# Fitting a nanobody to a Pseudomonas regulatory protein

The starting design is a 121-residue nanobody that rests its three binding loops (CDRs) and part of its framework against the C-terminal region of a Pseudomonas transcriptional regulatory protein. Every structure and effect described here comes from computer prediction rather than measurement.

Target: MFRPPRTHEILTVEDLFLNVTQYKVVRDGKPLRLNPTNIEVLALLMRRSPAIVTQSEIATVLWGDGTLKNKNGVATRIHEIRQVVDIGFEVALIHTLHGVGYRLAAVEDAPEKGLVHQQS

Starting nanobody: EVQLVESGGGLVQAGGSLRLSCAASGFTGPIHGTDWYRQAPGKQRVVVASILSDGTARYSNSVKGRFTISRDNAKNTVYLQMNSLKPEDTAVYYCAAESYDEDYGGDARYWGQGTQVTVSS

Co-folded model of the target and the binder:
């Protein structure tokens, strides 16, 4: 069942702004284009920032329960969102926590040089 | 073991071209997308080009029109063709890929070691 968005819900993390009611996303004053499904996932990440959001929690937004019906579906959505939100910005906001889930936050742990294997 | 290995970096004069390669090996599942980042001295890593599994590509404004990302599925390799290079493009270039990792039971993001690109004026 589709649930209407809340009136006046505005989410902000750093320079990223989301008006959930109007499905409008802005980063550093630049409007970003995301489809409504990806906006709902972005909203979950922003509401929970800086906490980790598990793949199961994201699946609930996408498919109505926490069961991963398509193992690749969550990662594909996150990559679509990252491709829009982070490209060209020095502060990456969307981070993968290896085997756990995702986090939207301005700051990771200390910067690292290129590694063969690491979480973003 | 999952690996991403960048190659093709080097020293080039302004206005020149380089082609970077990101060779992927050891992945047990499909790669959802591949990104090229760069990190200039004293700065943070910035994604400059991205390609999804369906071939959709995006570029930062700083490289759009000059850089082209592409994939060769037969070689399991993603390329970054860099044309009209400027001194401002000087950086270590990293590829990153995201895939499901059966050992962890979830998504994982993998990084290469990086390849240096130096553009002299």
């Amino acid at each position: 069942m589709f649930r209407p968005p809340r009136t006046h819900e505005i989410l902000t993390v750093e320079d990223l702004f989301l008006n959930v009611t109007q499905y409008k996303v802005v980063r550093d004053g630049k409007p970003l284009r995301l489809n409504p499904t990806n906006i709902e996932v972005l909203a979950l990440l922003m509401r929970r920032s800086p906490a980790i959001v598990t793949q199961s929690e994201i699946a609930t937004v996408l498919w109505g329960d926490g069961t991963l019906k398509n193992k690749n579906g969550v990662a594909t959505r996150i990559h679509e969102i990252r491709q829009v939100v982070d490209i060209g910005f020095e502060v990456a906001l969307i981070h993968t926590l290896h085997g756990v889930g995702y986090r939207l936050a301005a700051v990771e742990d200390a910067p690292e040089k290129g590694l063969v294997h690491q979480q973003s | 073991e999952v690996q991403l290995v960048e190659s093709g970096g080097g020293l080039v004069q302004a206005g020149g071209s380089l082609r970077l390669s990101c060779a992927a090996s050891g992945f047990t599942g499909p790669i959802h997308g591949t990104d090229w980042y760069r990190q200039a001295p004293g700065k943070q890593r910035v994604v400059v080009a991205s390609i999804l599994s369906d071939g959709t590509a995006r570029y930062s404004n700083s490289v759009k029109g000059r850089f082209t990302i592409s994939r060769d599925n037969a070689k399991n390799t993603v390329y970054l063709q860099m044309n009209s290079l400027k001194p401002e493009d000087t950086a270590v270039y990293y590829c990153a890929a995201e895939s499901y990792d059966e050992d962890y039971g979830g998504d994982a993001r993998y990084w290469g070691q990086g390849t240096q690109v130096t553009v002299s004026s």

With each chain numbered sequentially, CDR1 and CDR2 lie along the target helix bearing Asn72, His79 and Gln83. The framework meets the loop around target Gly88, and CDR3 reaches target Gln55 and His98. Each mutant is made from the parent, the best nanobody so far, and compared with it.

## The helix and the neighbouring loop

Binder Arg58 lies against target Gln83, and binder Tyr104 against target His98. Which binds more tightly, the R58N/Y104L mutant or the parent?

Result: The mutant, by prediction, and it becomes the parent. Asn58 hydrogen-bonds to the backbone of target Gln83 and touches target Ile87, while Leu104 keeps the histidine contact. The short amide may fit better, though either mutation could be responsible.

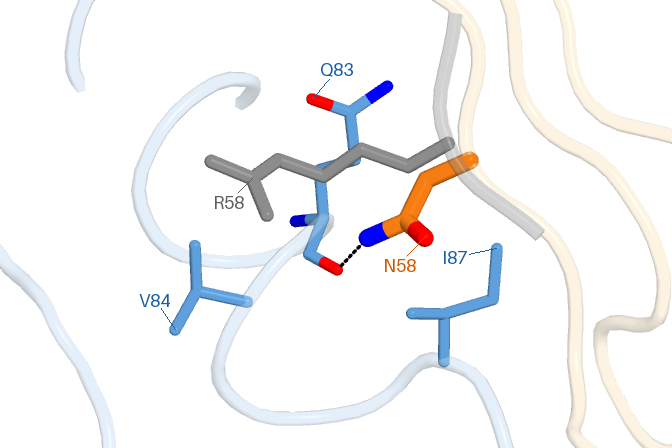
R58N beside target Gln83, Val84 and Ile87, with the old side chain gray, the new orange and the target blue. Each close-up shows one of several predicted models, with close polar atoms joined by dashes; only those that persist from model to model count as bonds in the text.

Binder Gly33 grazes target His79, and binder Ala108 rests on target His98. How does G33H/A108H stack up against the parent?

Result: Far behind in predicted binding. No reliable bound arrangement emerges, perhaps because the rings need more room than these sites offer.

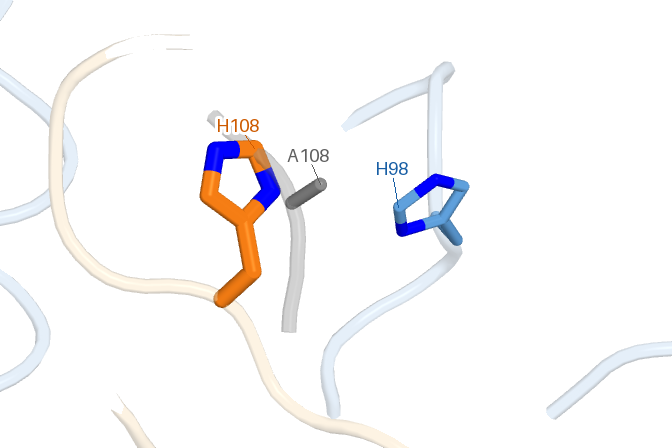
A108H beside target His98.

Binder His32 touches target Ala75, and the backbone of binder Thr56 hydrogen-bonds to target Gln83. Were the nanobody to carry H32V/T56G, how would it fare?

Result: Likely far better, and both mutations are kept. Val32 nestles against target Asn72, Ala75 and Thr76, while Gly56 has no consistent contact. Binder Glu102 gains a salt bridge to target Lys71. Compact, nonpolar valine plausibly suits the helix surface, although its effect is not isolated.

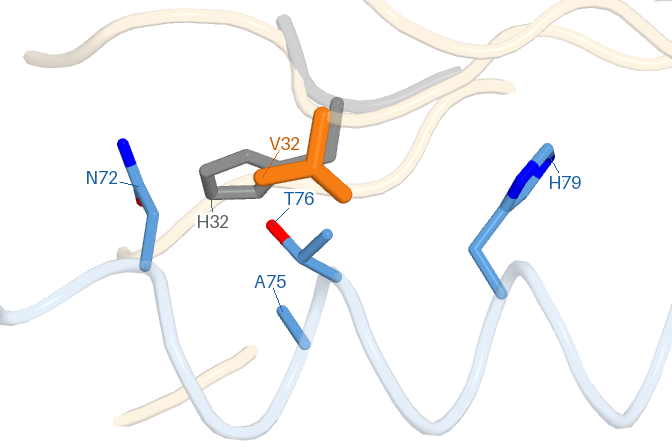
H32V beside target Asn72, Ala75 and Thr76.

## CDR3 and its polar contacts

Binder Asn58 bonds to the backbone of target Gln83, while binder Asp107 hydrogen-bonds with target Gln55, Ala75, Gly99 and Tyr102. True or false: N58S/D107Y binds about as well as the parent?

Result: False; predicted binding is far worse. Ser58 loses target Ile87, and Tyr107 loses target Tyr102. A new bond from Tyr107 to the backbone of target Lys71 apparently cannot compensate.

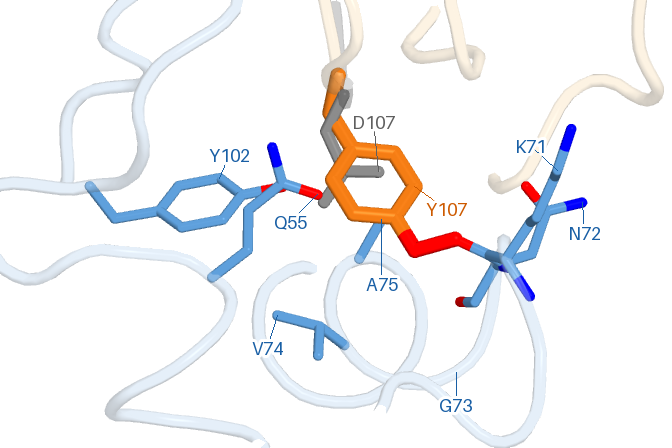
D107Y among target Gln55, Lys71, Ala75 and Tyr102.

Binder Arg109 sits near the similarly charged target Arg82, and binder Asp107 holds its hydrogen-bond network. Does D107N/R109E disrupt association?

Result: Yes, severely, in the prediction. Glu109 forms a salt bridge with target Arg82, but Asn107 loses target Gln55 and Tyr102. Those losses may outweigh the new charge pair.

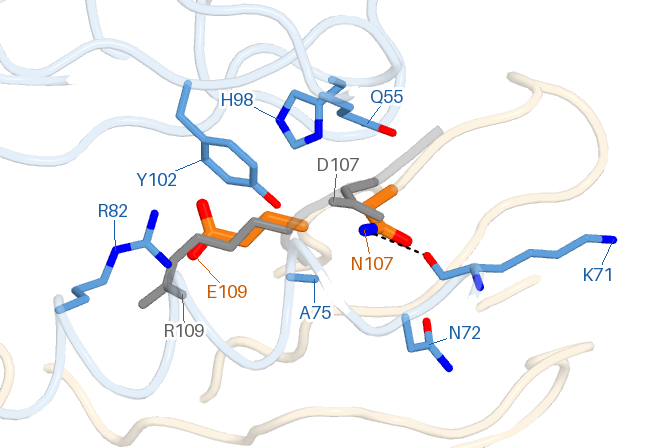
D107N and R109E among target Gln55, Arg82 and Tyr102.

Binder Tyr100 contacts target Lys71 and Asn72. If D107N is paired with Y100W, which binds more tightly, mutant or parent?

Result: Neither; they are predicted to be equivalent, and the parent stays. Asn107 again loses target Gln55 and Tyr102 but bonds to target Asn72, while Trp100 spreads across target Leu68 and Lys71. New contacts may therefore offset the missing aspartate.

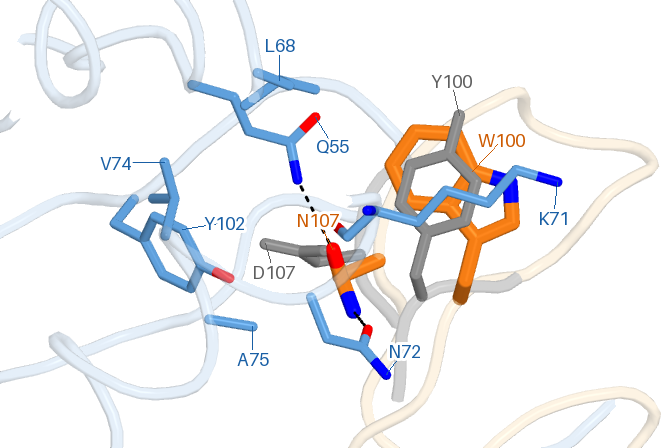
D107N and Y100W among target Leu68, Lys71, Asn72 and Tyr102.

## Along the helix face

Binder Asn58 contacts target Gln83 and Ile87, and binder Tyr59 brushes the latter. How does N58D/Y59R measure up?

Result: Far behind the parent in computed binding. Asp58 loses the backbone bond and the isoleucine contact, and Arg59 finds no lasting partner. Unlike asparagine, charged aspartate cannot donate a hydrogen bond to a carbonyl, which may contribute.

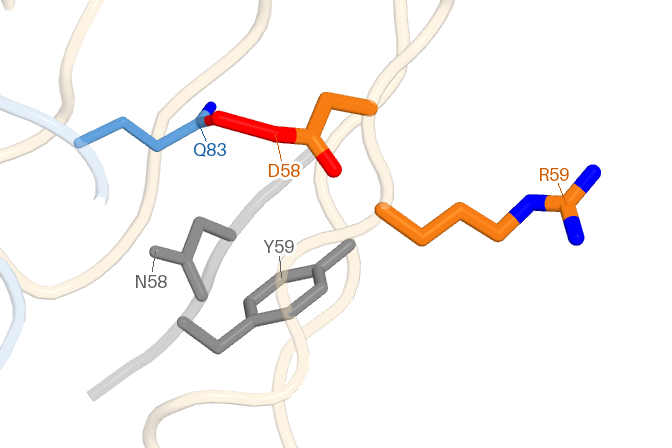
N58D and Y59R near target Gln83, with the old binder laid onto the new pose.

Binder Gly33 skims target His79, and binder Gly106 skims target Gln55 and Gly99. How would a nanobody carrying G33L/G106H fare?

Result: Likely far worse. It cannot be placed confidently on the target. Either glycine may provide necessary clearance or backbone flexibility.

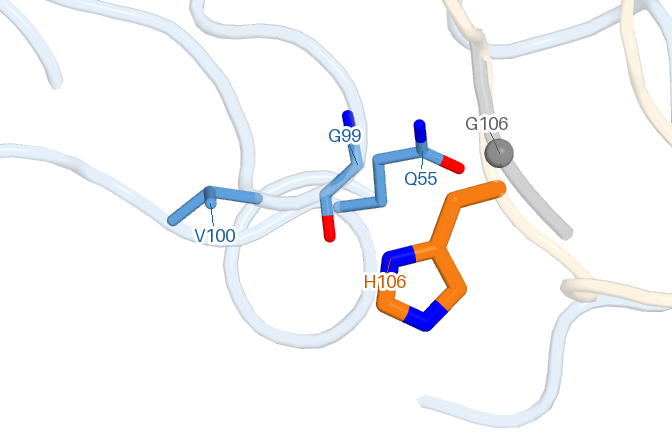
G106H beside target Gln55, Gly99 and Val100.

Binder Leu52 covers target His79, Glu80 and Gln83, while binder Arg109 leans on target Arg82 and Thr96. True or false: L52Y/R109I matches the parent?

Result: False; it is expected to bind worse. Ile109 removes the like-charge pairing and Tyr52 bonds to target Gln83, but the nanobody shifts and its Ser50 loses a bond to that glutamine. The shift may cost more than the mutations gain.

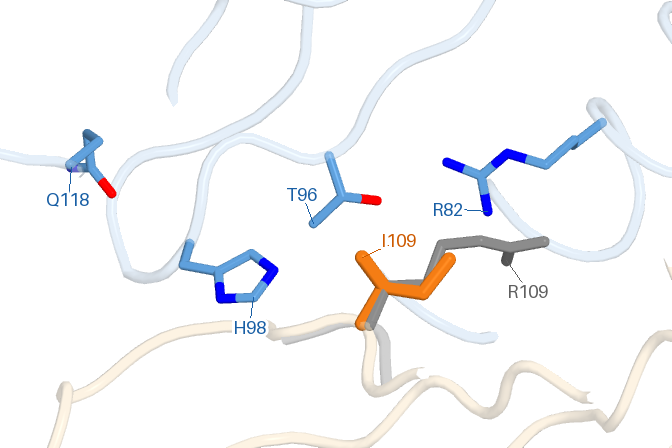
R109I among target Arg82, Thr96 and His98.

Binder Val32 touches target Asn72, Ala75 and Thr76, and binder Ala108 touches target His98. Does V32H/A108V disrupt association?

Result: Yes, modelled association weakens. Val108 keeps its contact, while His32 bonds to target Asn72 but loses target Thr76. Binder Tyr100 and Asp107 also lose hydrogen bonds to the helix, suggesting poorer seating.

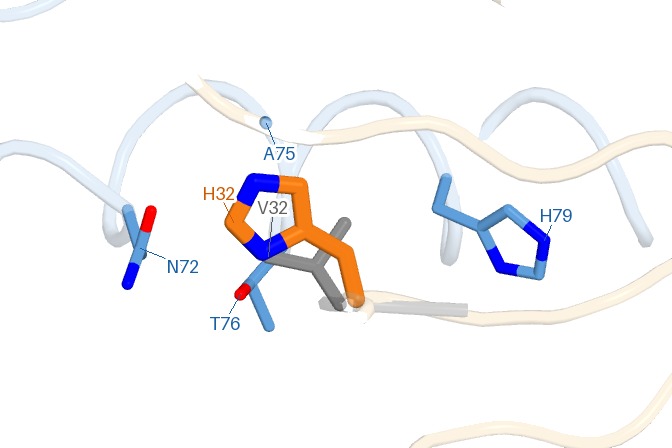
V32H beside target Asn72, Ala75 and Thr76.

Binder Asp35 and Ser50 both hydrogen-bond to target His79, and the serine also bonds to target Gln83. Which holds more tightly, D35H/S50D or the parent?

Result: The parent, by a wide predicted margin. The mutant has no dependable placement, possibly because added bulk and relocated charge upset this polar cluster.

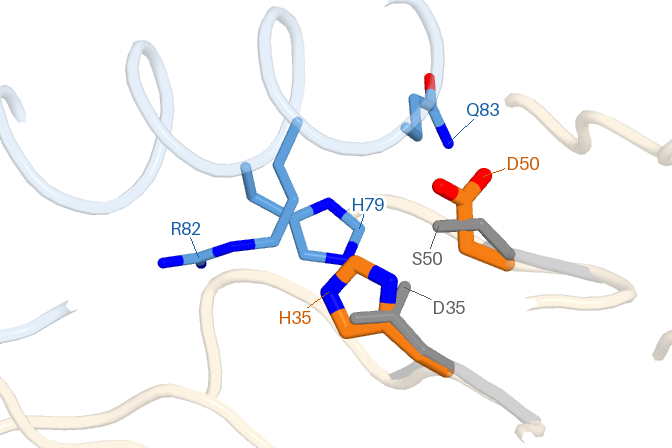
S50D and D35H near target His79, Arg82 and Gln83, with the mutant laid onto the parent's pose.

Binder Val32 sits on the helix, and binder Tyr100 lies against target Lys71. Where does V32H/Y100S stand against the parent?

Result: Far behind, by prediction. His32 bonds to target Thr76 but leaves target Asn72, Ser100 makes no stable contact, and binder Glu102 loses its salt bridge. The aromatic ring may help position the lysine for that pairing.

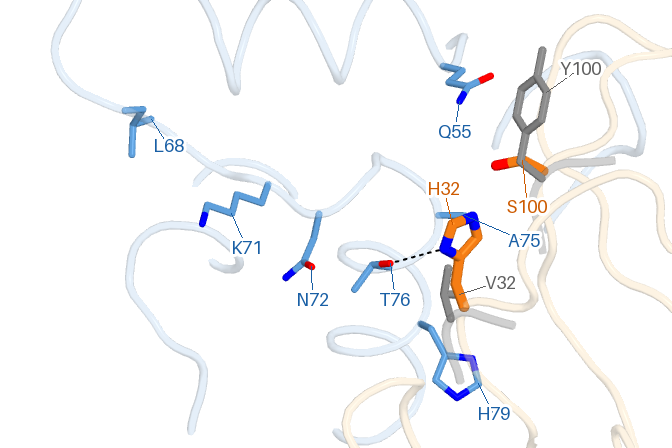
V32H and Y100S among target Lys71, Asn72 and Thr76.

## The interface rim and CDR3

Neither binder Gly29 nor binder Asp54 touches the target consistently. How would the nanobody fare with G29S/D54S?

Result: Likely better, and this becomes the parent. Ser29 only brushes target Asn72 and Ser54 has no regular partner, so direct contacts explain little. The effect may be indirect: the backbones of binder Ser50 and Gly56 now bond to target Gln83, and binder Tyr100 reaches target Leu68.

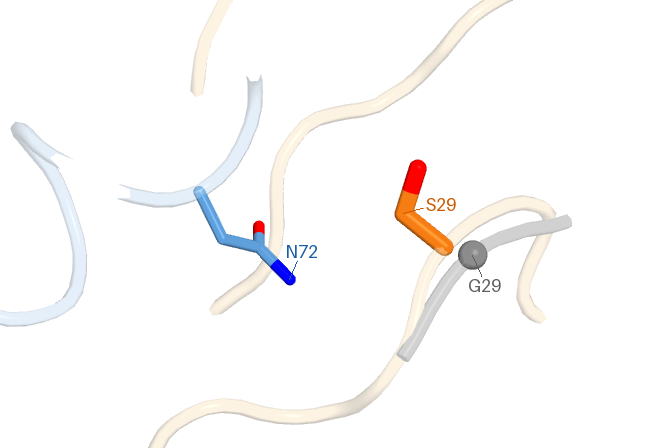
G29S beside target Asn72.

Binder Leu52 rests on target His79, Glu80 and Gln83, and binder Asp107 bonds to target Gln55 and Tyr102. True or false: L52I/D107F binds about as well as the parent?

Result: False; computed binding is far worse. Ile52 loses target Gln83, and Phe107 trades target Gln55 and Tyr102 for packing against target Lys71 and Asn72. A nonpolar ring probably cannot replace the carboxylate's hydrogen bonds.

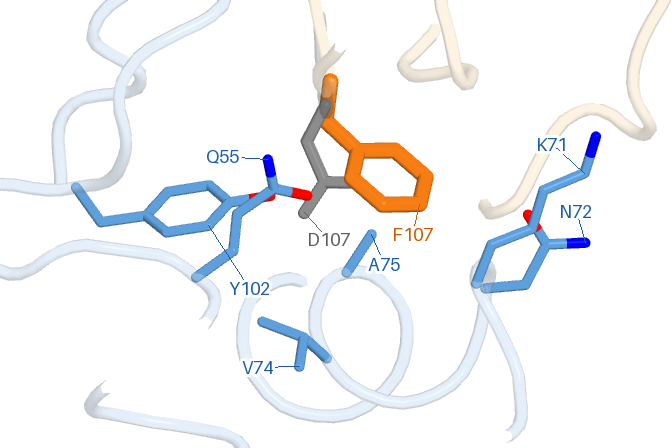
D107F among target Gln55, Lys71, Asn72 and Tyr102.

Binder Glu98 pairs with target Arg82 and bonds to target Thr96 and Tyr102, while binder Ala108 touches target His98. Does E98D/A108G disrupt association?

Result: No, predicted association improves, and both mutations carry forward. Asp98 keeps the salt bridge and switches its hydrogen bonding to target His79. Gly108 makes only glancing contact, and binder Tyr110 settles against target His98. Either shortening may ease the loop's fit.

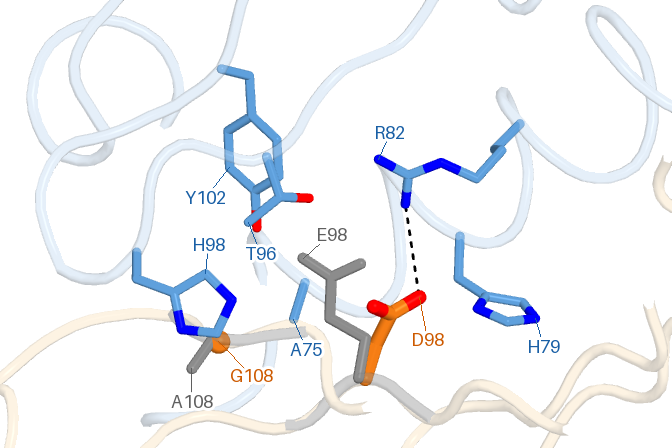
E98D and A108G among target His79, Arg82, Thr96 and His98.

Binder Val32 spans target Asn72, Ala75 and Thr76, and binder Gly33 just reaches target His79. Which binds more tightly, V32H/G33A or the parent?

Result: The parent is predicted to, by far. Ala33 presses on target His79, while His32 loses target Ala75 and Thr76. Even a methyl group may crowd position 33, though the histidine could share the blame.

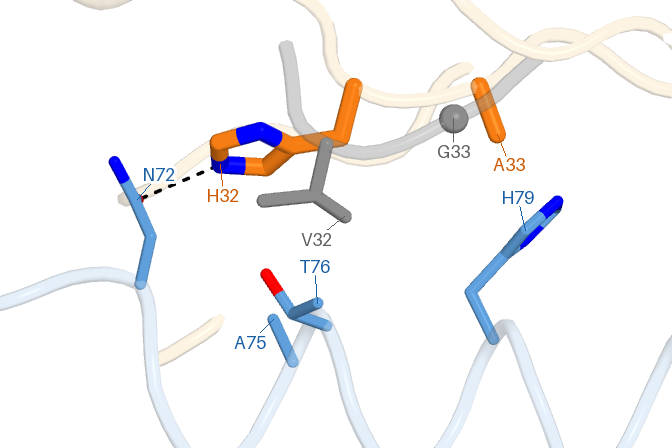
V32H and G33A beside target Asn72, Ala75, Thr76 and His79.

Binder Glu102 pairs with target Lys71, and binder Asp107 bonds to target Gln55 and Tyr102. How does E102W/D107Y stack up?

Result: Far behind in modelled binding. Trp102 forfeits the salt bridge and merely grazes target Leu68. Tyr107 bonds to target Asn72 but loses target Tyr102. The rings seem poor substitutes for well-partnered acids.

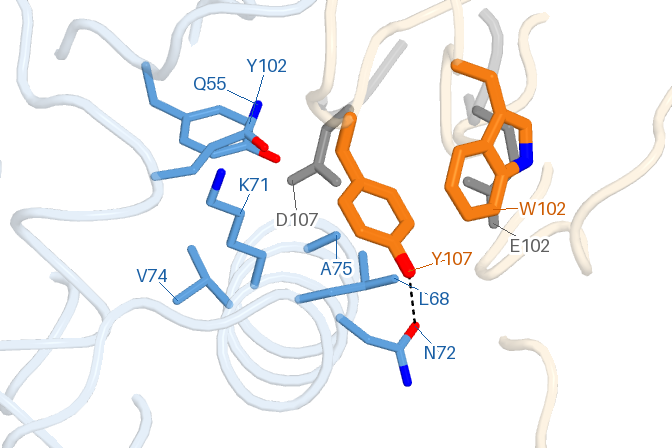
D107Y and E102W among target Gln55, Leu68, Lys71 and Tyr102.

## The whole interface

The best design carries G29S, H32V, D54S, T56G, R58N, E98D, Y104L and A108G. Its interface is confidently modelled, and its predicted binding is far better than that of the starting design.

Final nanobody: EVQLVESGGGLVQAGGSLRLSCAASGFTSPIVGTDWYRQAPGKQRVVVASILSSGGANYSNSVKGRFTISRDNAKNTVYLQMNSLKPEDTAVYYCAADSYDEDLGGDGRYWGQGTQVTVSS

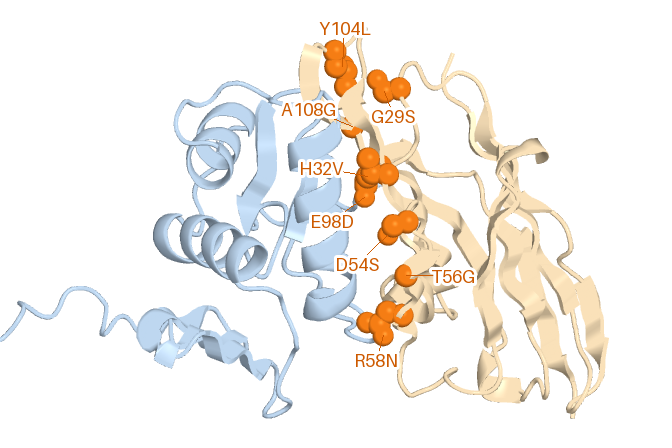
The final complex, with the target pale blue, the binder pale orange and side chains that differ from the start as orange spheres.

Because the mutations come in pairs, individual preferences are inferences. Along the target helix, the predictions favor a binder with compact, nonpolar Val32 and Leu52, glycine at 33, and short hydrogen-bonding side chains at 35, 50 and 58 facing target His79 and Gln83. Framework Val46 and Val47, never varied, cover the adjoining target loop.

In CDR3, they favor acids at 98 and 102 opposite target Arg82 and Lys71, an aromatic ring at 100, a very small residue at 108, and Asp107 bonded to target Gln55 and Tyr102. They argue against histidine at binder position 32, added bulk at 33 or 108, rings at 107, and, in most cases, giving up established hydrogen bonds for one attractive new contact.